The binder covered a broad surface of a BTB domain-containing protein from Panagrolaimus: an exposed strand edge flanked by lysines, a hydrophobic pocket beside it, and an adjoining face of helices and loops.

Target sequence: MLQSFNIKPDCNIVVKNKIFKVHKFMLTAASDIFEKIFCSKRNRIDIIDFDPTVVKDALKFIYGQKPLQVYYQLYRFSVLYRIRLLMEFCEFYFEKNLGPNNVIPIYQQALENDRGYLRHFCVVFYKNNKEFVEKEETFLNASTELKNGLLIPFVLGP

Starting design, a 64-residue minibinder: DEEENFLGLGDDGDPFFSKLILFLLRESPKLFSDEEDERRFRRRALRALDEGDDEYVERVLALR

Modelled complex:
Amino acid sequence: MLQSFNIKPDCNIVVKNKIFKVHKFMLTAASDIFEKIFCSKRNRIDIIDFDPTVVKDALKFIYGQKPLQVYYQLYRFSVLYRIRLLMEFCEFYFEKNLGPNNVIPIYQQALENDRGYLRHFCVVFYKNNKEFVEKEETFLNASTELKNGLLIPFVLGP
Amino acid sequence: DEEENFLGLGDDGDPFFSKLILFLLRESPKLFSDEEDERRFRRRALRALDEGDDEYVERVLALR
């Protein structure tokens, strides 16, 4: 339970037909996007690009509840709304659980979300496990562009 | 149509997770003047939490 048991929710997050009653100070602590939104004295946030289950799981995390699982839409939500701690939690989960059968879709997530840290770990994993990755259906079904991104030397700027 | 609130979450059987997340959201930013140092601290703490390094997590929480 929150230590602030007498603080009433002061914001509604509306997702389709679901209303999540939340506290602005919790969302502000978790995200600079929510911080800017509440500077305009709004008490309502409408979210249209995500299912209520994704938004609920992200809100549970902000309130200190451990996610039952990490999945791509939860990660995408955390990136879009700059919930940095959740985004970092998701990336650590993906990094820890890299295997031949999931490195390609996780790499795609890192590209789609512009996340160089996770992208790097996927490239390293692929190079060290190329034989096993290339036998997987996830690799065989991947687009030519995605496969070529793994093969091109990752010359970096830092 | 359907309403839900989040009072009462955090008693789901993982006391370190709830305490650490709330500390990282609310208290730890006050400890750092440099955002990169804070980010490194958050990543180290999240790794310790995931690995079950309870001693390190307890030391982090002692900074409160």
């Amino acid at each position: 339970m929150l230590q602030s048991f007498n603080i009433k929710p002061d914001c509604n997050i509306v997702v389709k037909n679901k209303i999540f009653k939340v506290h602005k100070f919790m969302l502000t602590a978790a995200s600079d996007i929510f911080e800017k939104i509440f500077c305009s004295k709004r008490n309502r946030i409408d979210i249209i690009d995500f299912d209520p289950t994704v938004v609920k799981d992200a809100l549970k995390f902000i309130y200190g509840q451990k996610p039952l699982q990490v999945y791509y839409q939860l990660y995408r939500f955390s990136v879009l709304y700059r919930i940095r701690l959740l985004m970092e939690f998701c990336e650590f989960y993906f990094e820890k659980n890299l295997g031949p059968n999931n490195v390609i879709p996780i790499y795609q997530q890192a590209l789609e979300n512009d996340r160089g840290y996770l992208r790097h770990f996927c490239v390293v994993f692929y190079k060290n496990n190329k034989e096993f990755v290339e036998k997987e259906e996830t690799f065989l079904n991947a687009s030519t562009e995605l496969k070529n991104g793994l093969l091109i030397p990752f010359v970096l700027g830092p | 149509d359907e309403e839900e609130n989040f009072l009462g979450l955090g008693d789901d059987g993982d006391p370190f997770f709830s305490k650490l997340i709330l500390f990282l959201l609310r208290e730890s930013p006050k400890l750092f003047s440099d955002e990169e140092d804070e980010r490194r601290f958050r990543r180290r703490a999240l790794r310790a939490l995931d690995e079950g390094d309870d001693e390190y997590v307890e030391r982090v929480l002692a900074l409160r």

At the outset, the binder's N-terminal strand paired with target Asn17 to Lys21, its first helix lay against target Phe61 and Leu85, and its second helix reached target Glu88 to Lys96. Every binding outcome here is a prediction from a modelled interface, with neither structures nor affinities measured.

## Design 1: D1N, E3P, R26M

D1N, E3P and R26M gave a better predicted binder, which became the working design. In the first helix, Met26 kept the arginine's contact with target Phe25 and added Ala29, plausibly a better match for that nonpolar patch. Pro3 still lay against target Ile19 and Lys21, while binder residues 1 and 2 lost their backbone hydrogen bonds to target Asn17. This comparison could not apportion the gain.

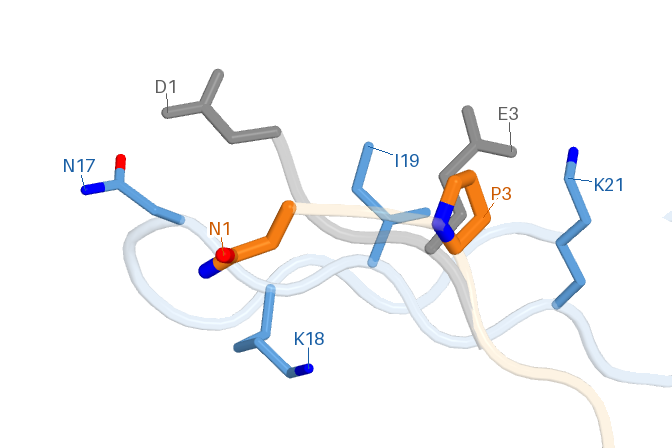
E3P and D1N beside target Asn17, Lys18, Ile19 and Lys21, with old side chains gray, new ones orange and target residues blue. These views use one predicted model apiece and draw its polar contacts as dashes; some don't hold up in repeat predictions, and the text doesn't count them.

## Design 2: P3D, F17Q

The P3D, F17Q variant was predicted to bind less strongly than the working design. In the first helix, Phe17 had nestled among target Phe61, Phe89 and the Gly64 to Pro67 loop; glutamine retained only Lys66. In the strand, Asp3 made no lasting contact. Either loss of packing could have contributed.

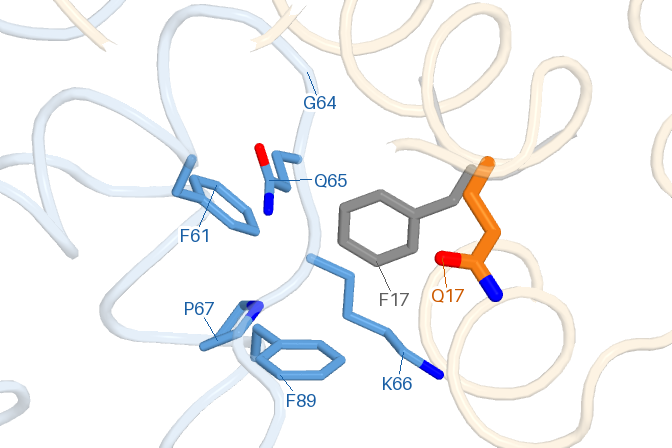
F17Q among target Phe61, Phe89 and the Gly64 to Pro67 loop.

## Design 3: L22W

The calculations indicated that L22W was roughly neutral toward complex formation, and it was not kept. Leu22, in the first helix, had only grazed target Met26 and Ile62, whereas tryptophan rested against target Leu2, Phe25 and Met26. The added contact brought no evident benefit.

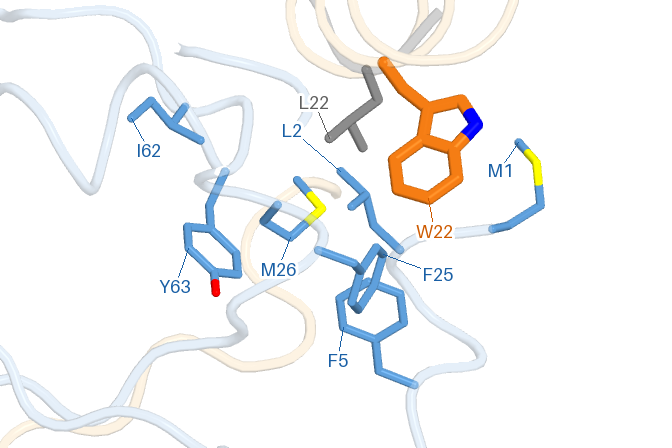
L22W near target Leu2, Phe25, Met26 and Ile62.

## Design 4: P3E

For P3E, the verdict was improved predicted binding, and the restored glutamate entered the working design. Both side chains lay against target Ile19 and Lys21, but neighbouring binder Glu2 now regained its backbone hydrogen bond to target Asn17 and salt bridge to Lys18. Proline's constrained backbone had probably distorted the strand, suggesting that the earlier gain came from D1N, R26M or both.

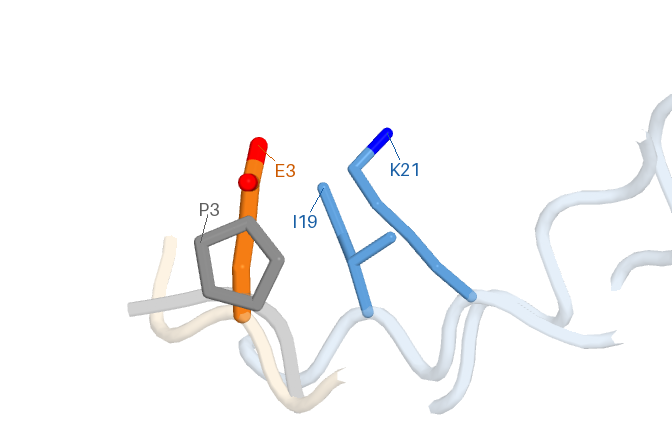
P3E against target Ile19 and Lys21.

## Design 5: L9R, L24M, R39K

Given L9R, L24M and R39K, predicted binding dropped. Loop residue Leu9 had contacted target Phe5 and made a backbone hydrogen bond with Gln3; arginine merely brushed target Gln65. In the helices, Met24 still met target Leu85, and Lys39 remained marginal near target Glu88. The loop mutation was therefore the likeliest cause, though it was not tested alone.

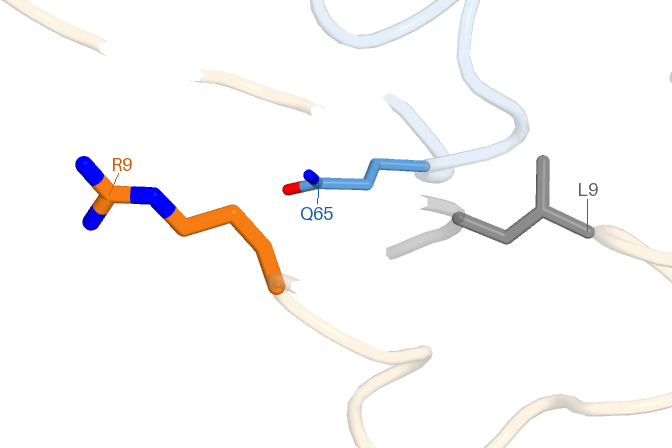
L9R near target Gln65, with the old binder laid onto the new pose.

## Design 6: E4D

After E4D, the binder showed a loss in computed affinity. Aspartate preserved the salt bridge to target Lys56 but lost the packing against it and the backbone hydrogen bond with target Ile19. Binder Phe6 also lost its backbone bonds to target Lys21 and His23. The shorter acid may have pulled the strand out of alignment to reach the same lysine.

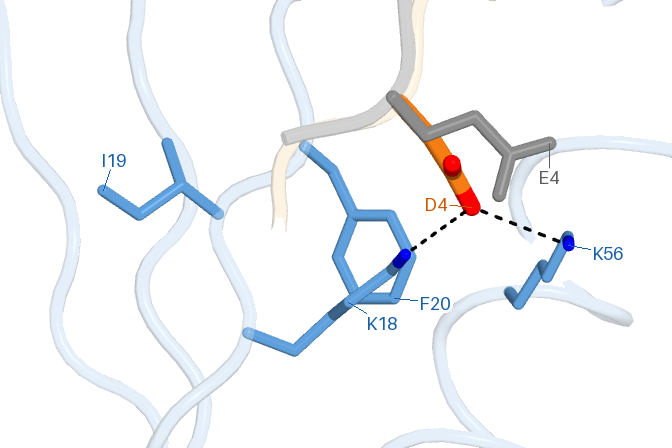
E4D beside target Lys18, Ile19, Phe20 and Lys56.

## Design 7: F6Y, L24H

F6Y with L24H made a far worse predicted binder. No reliable pose emerged, leaving the new contacts unknown. Strand residue Phe6 had filled the pocket formed by target Phe20, Val22, Leu59, Lys60 and Tyr63, while binder Leu24 had covered target Leu85. Both mutations added polar groups, which are costly to bury without hydrogen-bonding partners, so either could have been responsible.

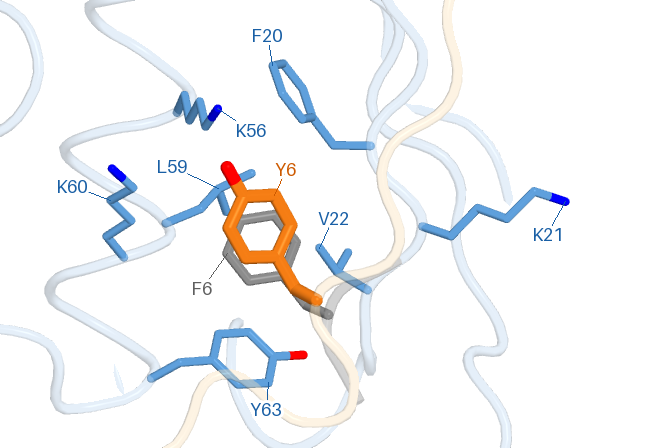
F6Y with target Phe20, Val22, Leu59, Lys60 and Tyr63.

## Design 8: F17Q, L24Y, M26F

The F17Q, L24Y, M26F variant was predicted to bind far less strongly than the working design, and could not be placed with confidence. All three mutations altered the first helix, removing the ring between target Phe61 and Phe89 and adding bulk opposite target Leu85 and Phe25. F17Q had now appeared in two setbacks, though never alone.

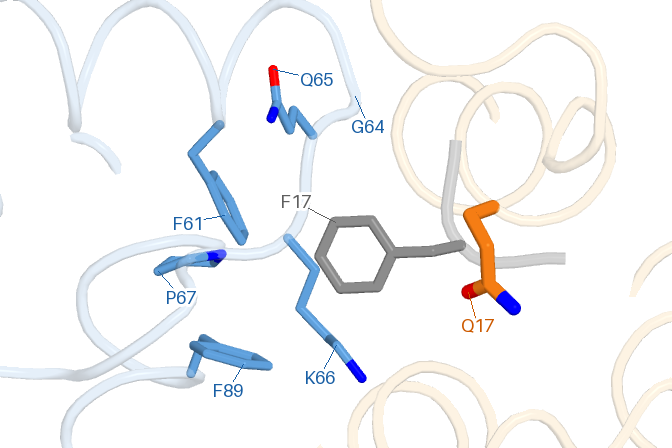
F17Q with target Phe61, Lys66, Pro67 and Phe89.

## Design 9: F6H

The calculations indicated that F6H disfavored complex formation. Histidine only skimmed target Lys56, giving up the pocket and the backbone bonds to target Lys21 and His23. The strand appeared to slip, with binder Glu3 taking over Glu2's contacts to target Asn17 and Lys18. A smaller, more polar ring was apparently unable to anchor it.

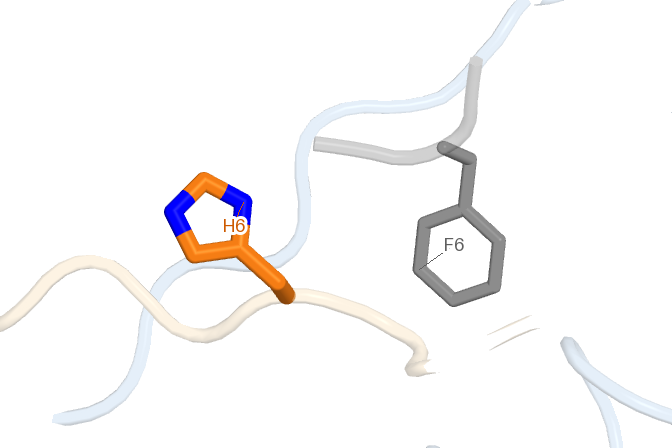
F6H with the old binder laid onto the new pose and no target residue near enough to draw.

## Design 10: S18F

For S18F, the verdict was greatly worsened predicted binding. Ser18, in the first helix, had sat against target Gly64. Phenylalanine also reached target Met1 and Tyr63, but binder Leu7 and Leu9 lost their backbone pairing with target Phe5 and Gln3. The ring probably crowded the space where the target's N-terminal segment met the binder loop.

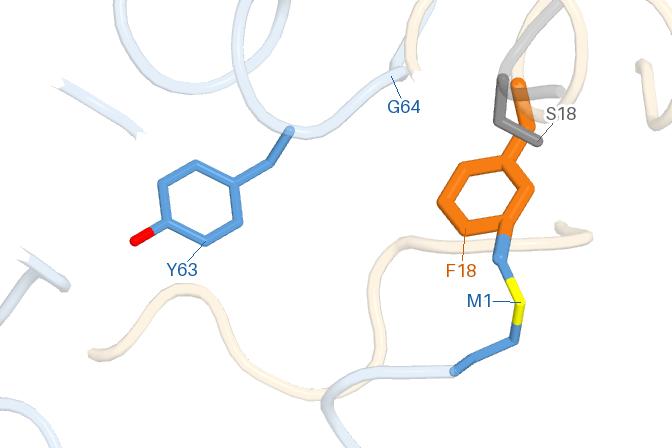
S18F beside target Met1, Tyr63 and Gly64.

## Design 11: E2S, E3G

With E2S and E3G, modelled binding fell. Ser2 lost the salt bridge to target Lys18 and the backbone bonds to Asn17 and Ile19, while Gly3 had no side chain to lay across target Ile19 and Lys21. Lost charge pairing and glycine's flexibility may both have loosened the strand.

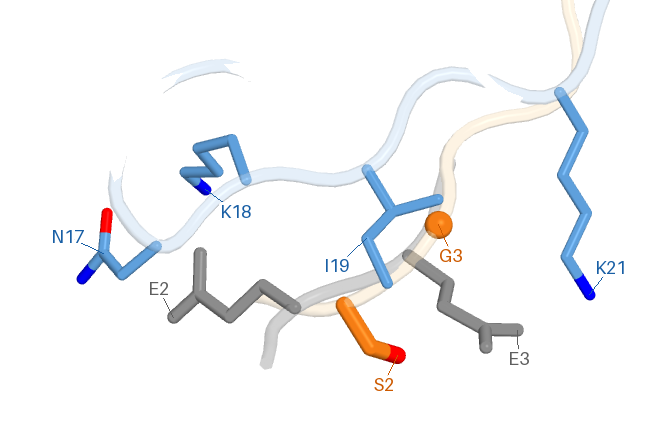
E2S and E3G alongside target Asn17, Lys18, Ile19 and Lys21.

## Design 12: D12L

After D12L, the binder lost predicted affinity relative to the working design. Loop residue Asp12 had rested on target Gln65 and hydrogen-bonded to the backbone of Lys66, which a leucine side chain cannot do. Binder Leu7 and Leu9 also lost their backbone bonds to the target, suggesting that the aspartate helped position the whole loop.

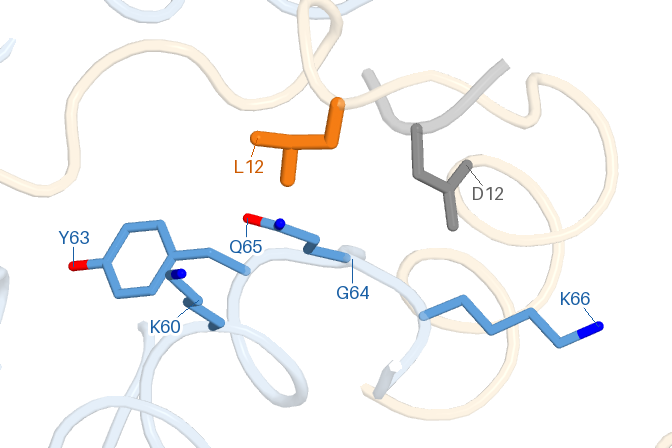
D12L near target Lys60 and Tyr63 to Lys66.

## Design 13: K19F, L46Y

K19F with L46Y yielded a far worse predicted binder, with no dependable pose. In the first helix, Lys19 had made no consistent target contact; in the second, Leu46 had lain against target Leu85, Glu88 and Phe89. Burying a tyrosine hydroxyl there may have been costly, but the contacts could not establish the cause.

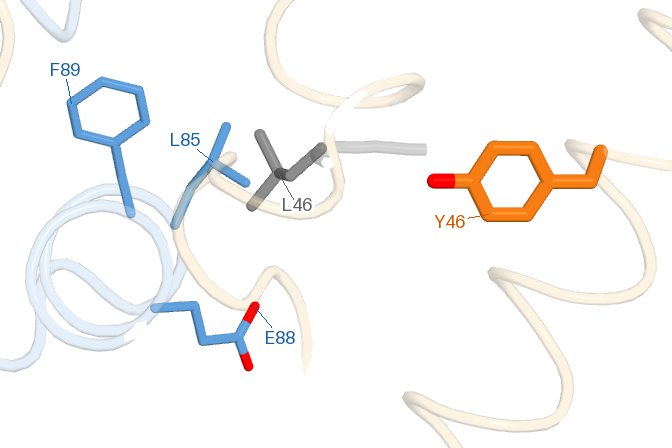
L46Y near target Leu85, Glu88 and Phe89, with the variant laid onto the earlier design's pose.

## Design 14: E3M, F6T

The E3M, F6T variant was expected to bind less strongly than the working design. Neither new strand residue held on to the target, the pose shifted, and binder Glu2 lost its bonds to target Asn17, Lys18 and Ile19. Threonine was probably too small and polar for the pocket, although E3M may have contributed.

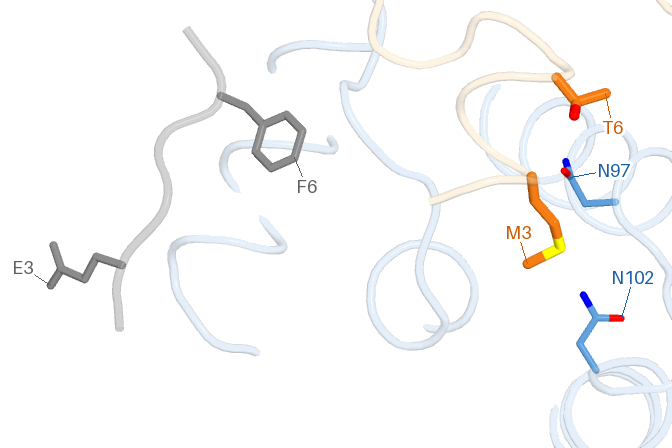
F6T and E3M with target Asn97 and Asn102, the old binder laid onto the new pose.

## Design 15: L25R, L46F

The calculations indicated that L25R with L46F favored complex formation, and both joined the working design. In the first helix, Arg25 gave up target Leu85 but kept Ala29, Ala30 and Ile62, adding a hydrogen bond to the Ile62 backbone. In the second, Phe46 retained target Glu88 and Phe89 and exchanged Leu85 for Phe92. The gain could reflect arginine's pairing of a nonpolar stem with a polar tip, the new aromatic packing, or both.

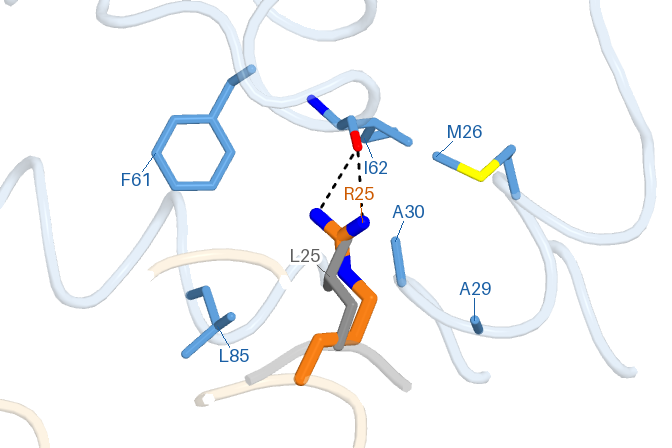
L25R among target Ala29, Ala30, Ile62 and Leu85.

## Design 16: E2F, R25H, R42Y

For E2F, R25H and R42Y, the verdict was worsened predicted binding. Phe2 lost the salt bridge to target Lys18, His25 the hydrogen bond to target Ile62, and second-helix Tyr42 the salt bridge to target Glu88. All three rings still touched the target, and a like-charge contact with target Arg84 disappeared, but this apparently did not compensate.

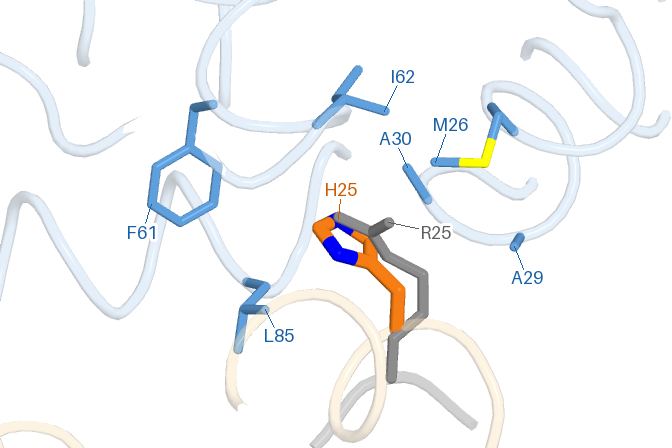
R25H among target Ala30, Phe61, Ile62 and Leu85.

## Design 17: E2M, F6R, E38L

Given E2M, F6R and E38L, computed binding declined. Arg6 left the hydrophobic pocket, as might be expected of a charged side chain, and Met2 lost the salt bridge to target Lys18. Binder Leu7 moved onto target Leu59 and Tyr63 without making up the loss. Glu38, in the second helix, had scarcely reached target Arg84 and probably mattered least.

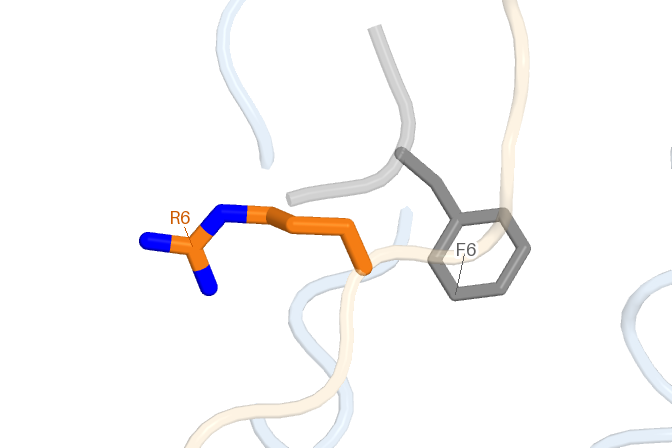
F6R with the old binder laid onto the new pose and no target residue within drawing range.

## Design 18: F6I, R25M

After F6I and R25M, predicted affinity was lower than for the working design. Ile6 retained target Phe20, Leu59 and Tyr63 but lost Val22, Lys60 and the backbone hydrogen bonds. Met25 picked up target Leu85 but could not hydrogen-bond to Ile62. An underfilled pocket and the missing polar contact were both plausible causes.

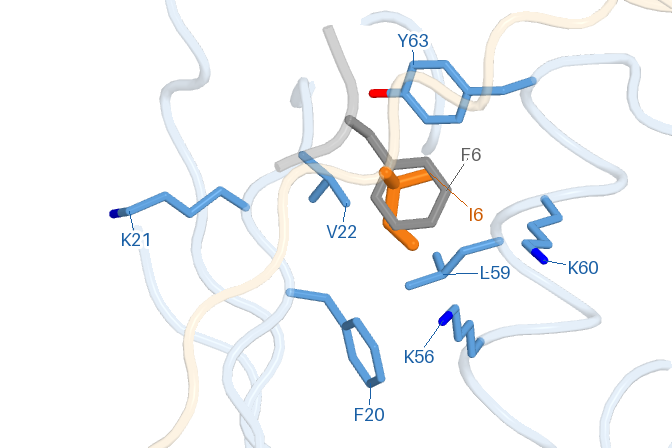
F6I with target Phe20, Val22, Leu59, Lys60 and Tyr63.

## The resulting binder

Design 15 was the best overall, with a confidently modelled interface and far better predicted binding than the start. It carried D1N, L25R, R26M and L46F, although Met26 no longer showed a steady target contact.

Final sequence: NEEENFLGLGDDGDPFFSKLILFLRMESPKLFSDEEDERRFRRRAFRALDEGDDEYVERVLALR

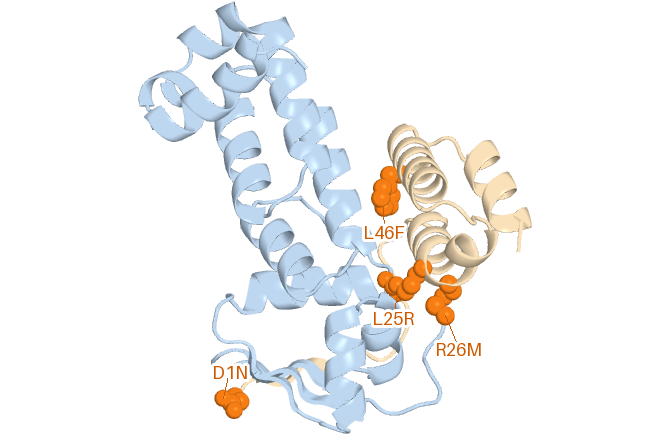
The whole final complex, with the target pale blue, the binder pale orange and side chains that differ from the start as orange spheres.

## What the target wants

The predictions favored a binder strand paired along target Asn17 to Lys21 and anchored by binder Phe6 in the pocket around target Phe20, Leu59 and Tyr63. Every design replacing that phenylalanine fared worse, though only histidine was tested alone. Glutamates suited binder positions 2 to 4, each meeting a target lysine; proline at 3 and aspartate at 4 were inferior.

In the binder loop, the models favored hydrogen-bonding Asp12 and, less certainly, hydrophobic Leu9, with a small residue at nearby helix position 18. On the helices they favored Phe17 and Phe46 against the target's phenylalanines, nonpolar Leu24 on target Leu85, and Arg25 reaching the target Ile62 backbone, although these preferences came from combined mutations.

The predictions argued against polar groups at the hydrophobic anchors, against trading salt bridges or hydrogen bonds for packing alone, and against bulk that disturbed the backbone pairing of the binder's strand and loop with the target.